Designing a nanobody against a bacterial dUTP diphosphatase

The target is a bacterial dUTP diphosphatase, an enzyme that hydrolyzes dUTP to dUMP and pyrophosphate.

Target sequence: MPSLRVNIKKLHPDAKAPFYATPGSAGCDFYSIEDVTLAPEETKKIRTGIAIEIPTGYFTKLEGRSGLSARGLLLTGGVIDADYRGEVHIVLHNSTKMPFFIEKGDRIAQGVLMPILQANFHEVDKLSETQRGAGGFQSTGIK

The binder is a nanobody of 113 residues.

Starting design: DVQLQASGGGSVQAGGSLRLSCVASQNISNINRLGWYRQVPGSQRERVALIQFGLAEYAGSVEGRFTISRDNAKNSIYLQMNNLKPEDSAVYYCRAFYLKNYWGQGTQVTVSS

Co-folded model of the target and the binder:
């Protein structure tokens, strides 16, 4: 399995390094260092107690854990750029009608390490023709 | 308020099994996070098993040996403990996360060599 060195700094005694649950996992699990209760429809920023040093040319995409997302605890956004050195925070939204409880040590998100490309935009007067054209959600517009 | 009554502890030889029960004073079908915790004197309570929204999670030290389950019809939470080891000796507590956090009274598990 190919891997990249990612330096990690623990900013809190309760912090845990992200963990790949299986050899084939695309994402590593991030842990809460806080006990948090999210009221129905509440969004909260949750501390992980870690900072990570992602190599140039990559970023970490934060994603919800599928079991939690399926049950209404939704991750809202999350890109960790290679030049970010602050604490990683996980932003979660409770879309259910009941309080959602998080304990310190819970796995609350996953991170997928991904390569990046930046676009070099060139303004033109015309774009090439395709069968989809400007057809949005029509039959050939979806690859 | 939810009252929780834990039972089923006792003494057992290493390699043996015990089943802990925790009976709630009210309907638990709407409680989405339930757990079993244990405490050795002089230490903090540690979580050994959790059900959250139907998913079970276990402490590494007990995974493969312990099973948490629930029976909503009986308002009960269970912990099946197999292949017990002396380091599993502790007071075990059930916990329900419903509007507030509720703890059961402890039940002692003692595993002898």
């Amino acid at each position: 399995m190919p891997s990249l060195r990612v330096n990690i700094k623990k900013l809190h005694p309760d912090a845990k390094a992200p963990f790949y649950a299986t050899p084939g996992s695309a994402g590593c699990d991030f842990y809460s260092i806080e006990d948090v209760t999210l009221a129905p429809e509440e969004t909260k920023k949750i501390r992980t107690g870690i900072a990570i040093e992602i190599p140039t040319g990559y970023f970490t995409k934060l994603e919800g854990r599928s079991g939690l997302s399926a049950r209404g605890l939704l991750l809202t956004g999350g890109v960790i750029d290679a030049d970010y050195r602050g604490e990683v925070h996980i932003v979660l939204h409770n879309s259910t009608k009941m309080p959602f409880f998080i304990e310190k040590g819970d796995r609350i998100a996953q991170g997928v390490l991904m390569p990046i490309l930046q676009a070099n935009f060139h303004e033109v007067d015309k774009l090439s023709e395709t069968q989809r054209g400007a057809g949005g959600f029509q039959s050939t517009g979806i690859k | 308020d939810v009252q929780l009554q834990a039972s089923g502890g006792g003494s057992v030889q290493a390699g043996g099994s015990l089943r802990l029960s925790c009976v709630a004073s009210q309907n638990i079908s709407n409680i989405n996070r339930l757990g079993w915790y244990r405490q050795v004197p002089g230490s903090q309570r540690e979580r050994v098993a959790l059900i959250q929204f139907g998913l079970a999670e276990y402490a590494g030290s007990v995974e493969g040996r312990f099973t948490i389950s629930r029976d909503n019809a009986k308002n009960s939470i269970y912990l099946q403990m197999n292949n017990l080891k002396p380091e599993d000796s502790a007071v075990y507590y059930c916990r329900a996360f419903y509007l507030k956090n509720y703890w059961g009274q402890g039940t002692q598990v003692t595993v002898s060599s």

The site on the target includes G67, L68 and R71 in helical structure, and T37, L73, F100, F101 and I102 in strands. Loops supply R65, M98, P99, E103, G105, D106 and R107. Both chains are numbered sequentially, with no antibody numbering scheme.

Every structure here, and every gain, loss or lack of change, is computed rather than measured. Each candidate mutates the running best, initially the starting design, and is compared with it.

1. The binder's F97, in CDR3, packs against the target's F101 and E103. Does F97Y hurt or help predicted binding? It hurts, and the mutation is dropped. The tyrosine still rests on F101 and forms a hydrogen bond to E103. That bond may not repay the cost of taking a hydroxyl out of water.

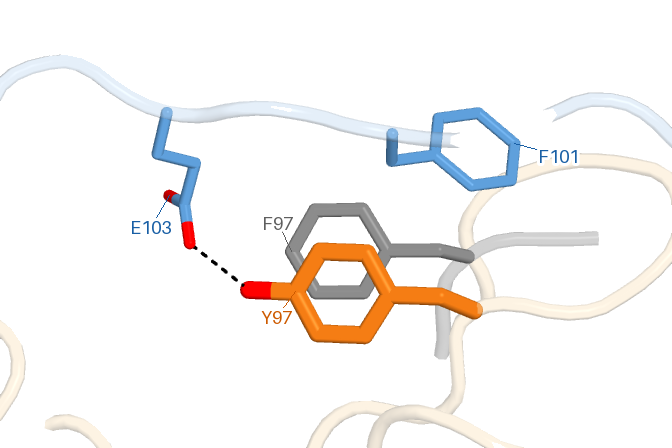
F97Y beside the target's F101 and E103, with the old side chain in gray, the new one in orange and target residues in blue. Each close-up shows one of several predicted models, with close polar atoms joined by dashes; the discussion ignores those that don't recur across predictions.

2. The binder's R95, in CDR3, forms a salt bridge with the target's E103. True or false: R95F changes predicted binding very little. False; it deteriorates sharply, and R95 stays. The nanobody can no longer be placed on the target with confidence. Phenylalanine cannot balance a carboxylate, so losing the charge pair is a likely cause.

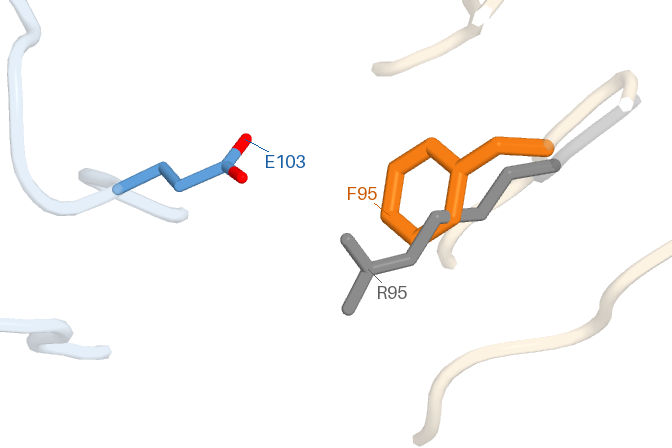
R95F with the target's E103.

3. The binder's R33, in CDR1, forms salt bridges with the target's E103 and D106, packs against F101 and E103, and hydrogen-bonds to the F101 backbone. In CDR3, F97 meets the target's F101 and E103, Y98 rests on its M98, and L99 grazes its M98, P99 and F101. Is R33F/F97I/Y98G/L99F expected to improve, impair or maintain binding? It likely impairs binding and is set aside. The new F33 and I97 pack only on the target's F101, while F99 reaches its M98 and P99, and G98 makes little contact. Despite some gains in CDR2, the salt bridges of R33 are gone, as is one between the binder's E57 and the target's R65. Lost charge pairing may explain the decline, though no mutation is isolated.

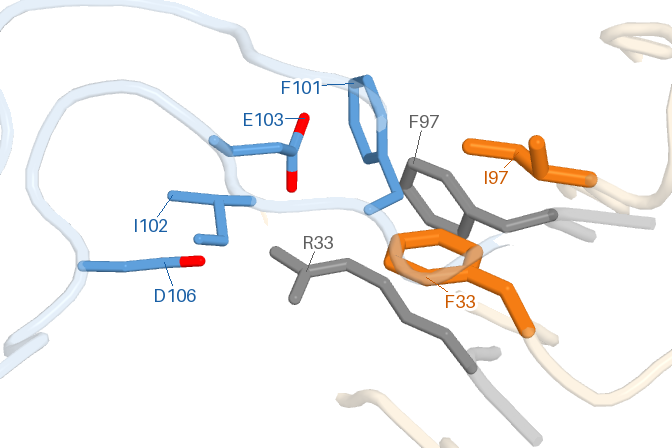
R33F and F97I with the target's F101, I102, E103 and D106.

4. In the binder's CDR2, Q52 packs against the target's F100, F53 lies on R71 and F100 and makes a backbone hydrogen bond to R71, and L55 brushes G67 and R71. F97 meets the target's F101 and E103. Would Q52V/F53K/L55H/F97N help or hurt modelled binding? It hurts badly and is discarded. No reliable binding arrangement emerges. Plausibly, the lysine is repelled by the target's R71 and the polar replacements give up hydrophobic packing, but their effects cannot be separated.

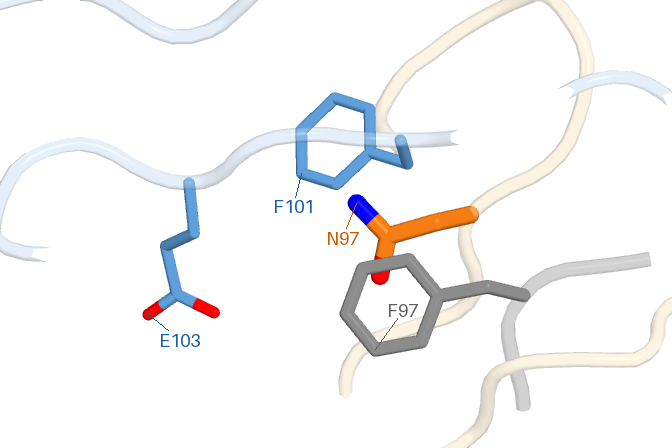
F97N with the target's F101 and E103.

5. The binder's R33 pairs with the target's E103 and D106, F53 covers R71 and F100, F97 meets F101 and E103, and Y98 touches M98. True or false: R33S/F53L/F97S/Y98H leaves predicted binding much as it is. False; it deteriorates, and the starting design remains the running best. The placement is too uncertain to read contacts from. The small serines probably cannot replace the charge of R33 or the ring of F97, although any of these mutations could contribute.

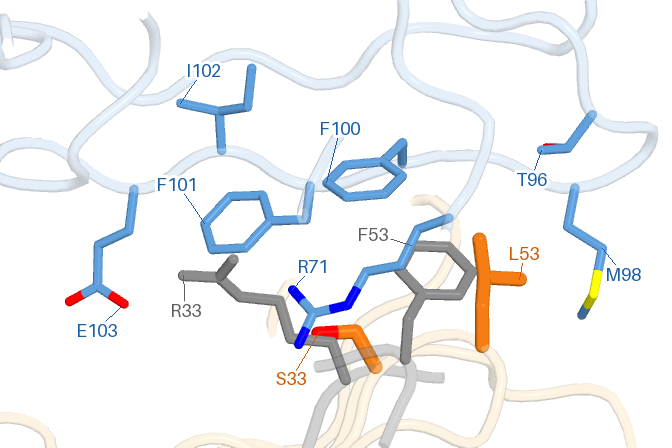
R33S and F53L with the target's R71, F100, F101, E103 and nearby residues.

6. The binder's F53 sits against the target's R71 and F100, and its N101, in CDR3, only skims the target's F101. Should F53L/N101L improve, impair or maintain predicted binding? It likely maintains binding, so the running best is unchanged. L53 keeps the same packing partners and backbone hydrogen bond, while L101 finds no lasting contact. Leucine appears able to stand in for the ring at position 53.

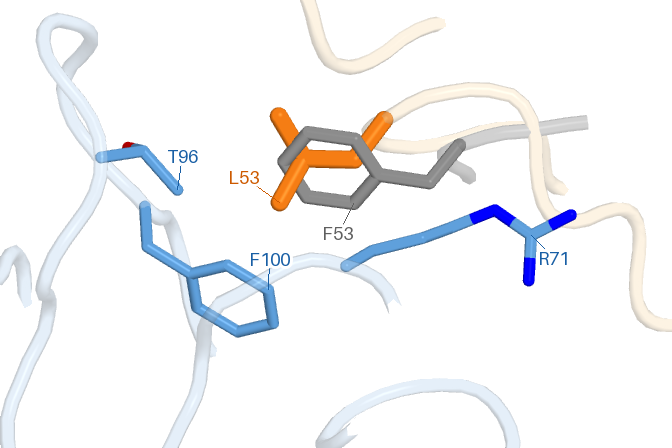
F53L with the target's R71, T96 and F100.

7. The binder's Q52 leans on the target's F100, and N101 is at the edge of the target's F101. Does Q52F/N101L hurt or help computed binding? It helps, and this candidate becomes the running best. F52 packs on the target's L68 as well as F100, and L101 settles against the target's F101. The binder's F97 gains contact with the target's P99, though it and R33 stop packing on E103. Nonpolar side chains probably cover these hydrophobic surfaces better than amides do, but neither mutation is tested alone.

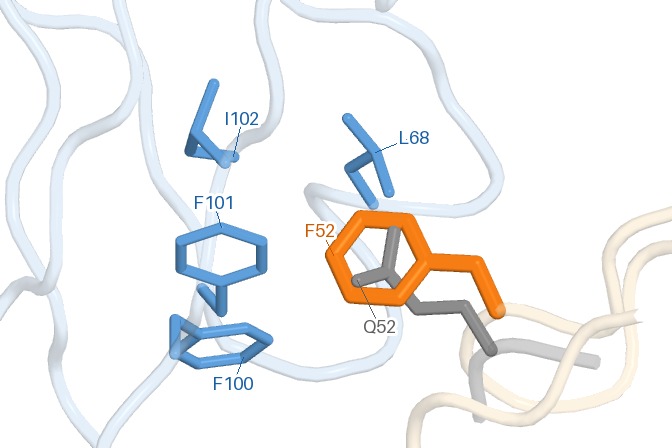
Q52F with the target's L68, F100, F101 and I102.

8. The binder's F97 now rests on the target's P99 and F101, and L101 also touches that F101. True or false: F97L/L101T makes little difference to predicted binding. False; it deteriorates greatly, and both mutations are rejected. The model finds no dependable position for the nanobody. Shrinking both side chains may leave the target's F101 poorly covered.

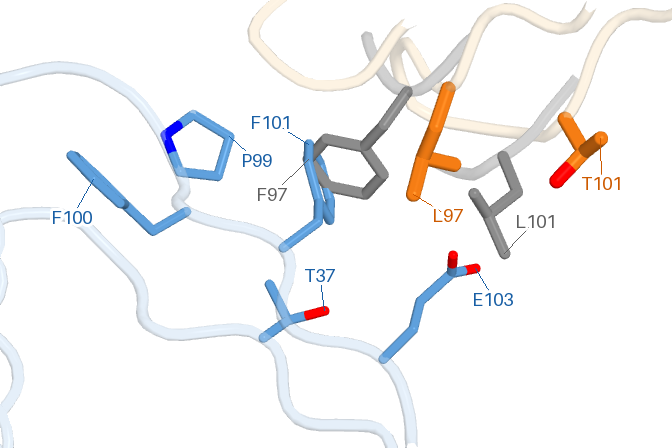
F97L/L101T with the target's T37, P99, F100, F101 and E103.

9. The binder's F53 packs on the target's R71 and F100, with a backbone hydrogen bond to R71, while F97 lies on P99 and F101. Is F53I/F97W predicted to improve, impair or maintain binding? It likely impairs binding and is not kept. W97 retains the same partners. I53 adds the target's L68 but loses the hydrogen bond, while the binder's N32 gains one to the target's P99 backbone. Isoleucine's branching near the backbone, or tryptophan's bulk, may disturb the fit.

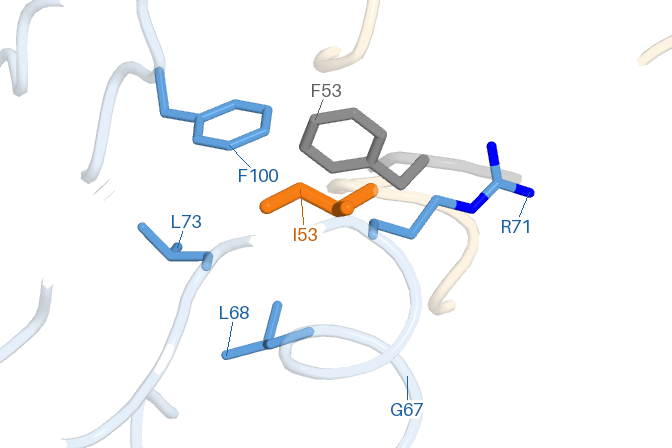
F53I with the target's G67, L68, R71, L73 and F100.

10. The binder's F52 touches the target's L68 and F100. Does F52I hurt or help predicted binding? Neither, so F52 stays. Isoleucine keeps F100 and lets go of L68, which suggests that neither the ring nor its L68 contact is essential here.

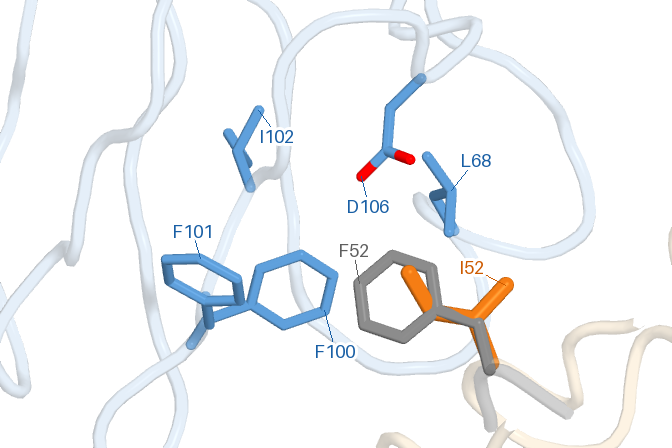
F52I with the target's L68, F100, F101, I102 and D106.

11. The binder's F53 still lies on the target's R71 and F100 and hydrogen-bonds to R71. True or false: F53L alone changes modelled binding very little. False; it improves, giving a new running best. L53 preserves those contacts and adds the target's L68 and L73. The binder's F52 also reaches L73, and L55 reaches L68. The smaller side chain may let CDR2 nestle closer. Since F53L brings no gain in candidate 6, its benefit may depend on having F52 beside it.

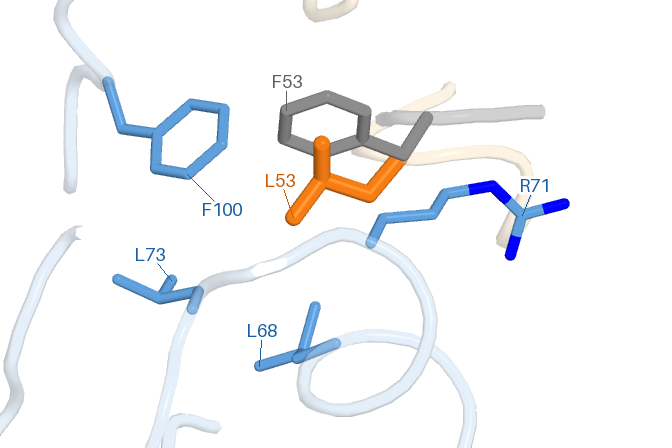
F53L with the target's L68, R71, L73 and F100.

12. The binder's F97 now spans the target's P99, F100 and F101, and L101 rests on that F101. Would F97L/L101V improve, impair or maintain predicted binding? It likely impairs binding severely and is dropped. Again the placement is unreliable. Valine does no better than threonine, so polarity at position 101 is unlikely to be the whole problem. The shared F97L is a suspect, as is the shorter, branched side chain at 101.

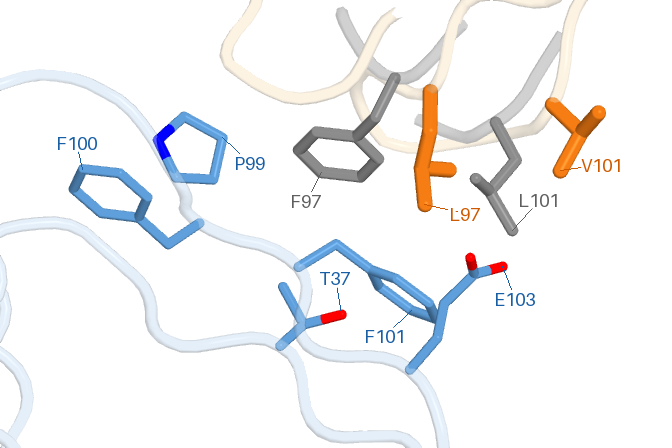
F97L/L101V with the target's T37, P99, F100, F101 and E103.

13. The binder's L99 packs against the target's P99. Does L99G help or hurt computed binding? Neither, and the running best stands. Glycine hardly reaches P99, and the binder's Y98 comes away from the target's M98. These contacts seem to contribute little.

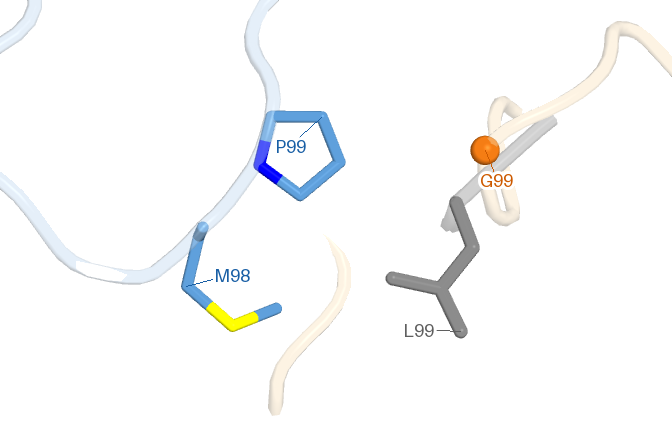
L99G with the target's M98 and P99.

14. The binder's L55 lies against the target's G67 and L68. True or false: L55I changes predicted binding very little. True, and L55 stays. Isoleucine touches the same residues, so this helical surface appears to accept either shape.

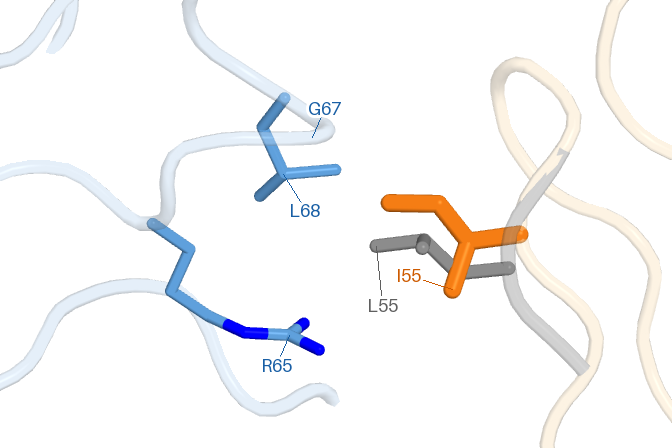
L55I with the target's R65, G67 and L68.

15. The binder's N30, in CDR1, and A56, in CDR2, have no persistent target contacts. L55 meets the target's G67 and L68, and L99 meets its P99. Is N30G/L55I/A56I/L99G expected to improve, impair or maintain binding? It likely improves binding and becomes the running best. I55 keeps its partners, I56 finds none, and the glycines only graze the target's M98 and P99. The binder's Y98 leaves M98, while N32 gains a hydrogen bond to the P99 backbone. L55I and L99G are each neutral alone, which points to N30G, A56I or the combination. Glycine may let CDR1 adjust, but the contacts do not settle the cause.

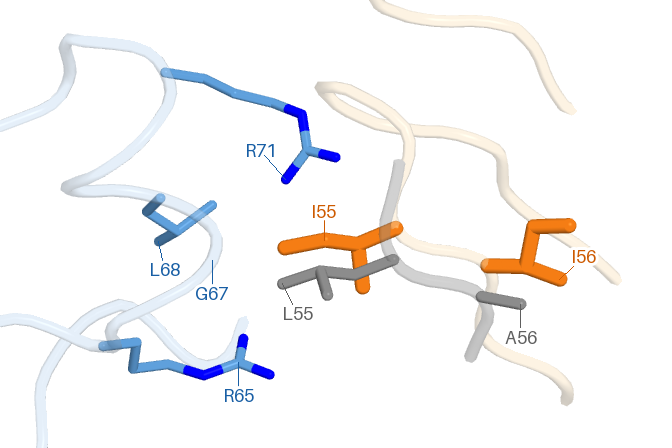
L55I and A56I with the target's R65, G67, L68 and R71.

The best design overall carries N30G/Q52F/F53L/L55I/A56I/L99G/N101L. It is predicted to bind far better than the starting design, with moderate confidence in the modelled interface.

Final design: DVQLQASGGGSVQAGGSLRLSCVASQNISGINRLGWYRQVPGSQRERVALIFLGIIEYAGSVEGRFTISRDNAKNSIYLQMNNLKPEDSAVYYCRAFYGKLYWGQGTQVTVSS

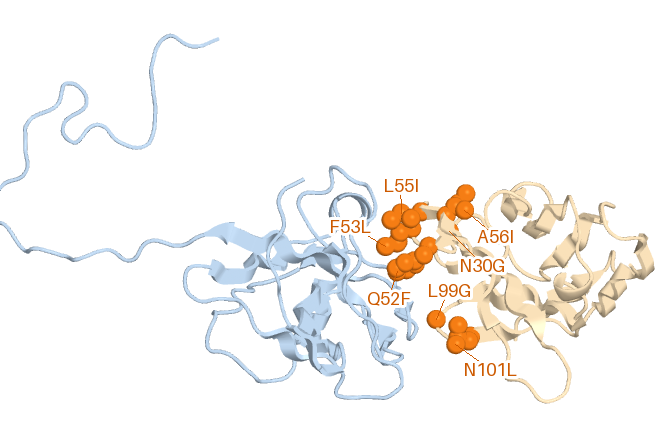
The final complex, with the target in pale blue, the binder in pale orange and side chains that differ from the start as orange spheres.

Against this target, the predictions favor charge pairing alongside closely fitted hydrophobic side chains. The target's acidic E103 calls for the binder's R95. R33 and the framework's R47 pair with both E103 and D106, and Y37 hydrogen-bonds to E103. The binder's E57 complements the target's R65 and R107. R47, Y37 and E57 are never varied, so their importance is inferred from contacts alone.

The target's patch around L68, L73 and F100 favors nonpolar CDR2 residues: phenylalanine or isoleucine at 52, leucine at 53 with its backbone hydrogen bond to R71, and leucine or isoleucine at 55. The target's stretch from P99 to F101 favors the binder's F97, supported by L101, with backbone hydrogen bonds from N32 and R33. Binder position 99 needs no side chain.

The predictions argue against removing the charge of R95 or replacing F97. Every candidate that alters F97 fares worse, although only tyrosine is tested alone. Loss of R33, lysine or isoleucine at 53, and threonine or valine at 101 also warrant caution, on the weaker evidence of combined mutations.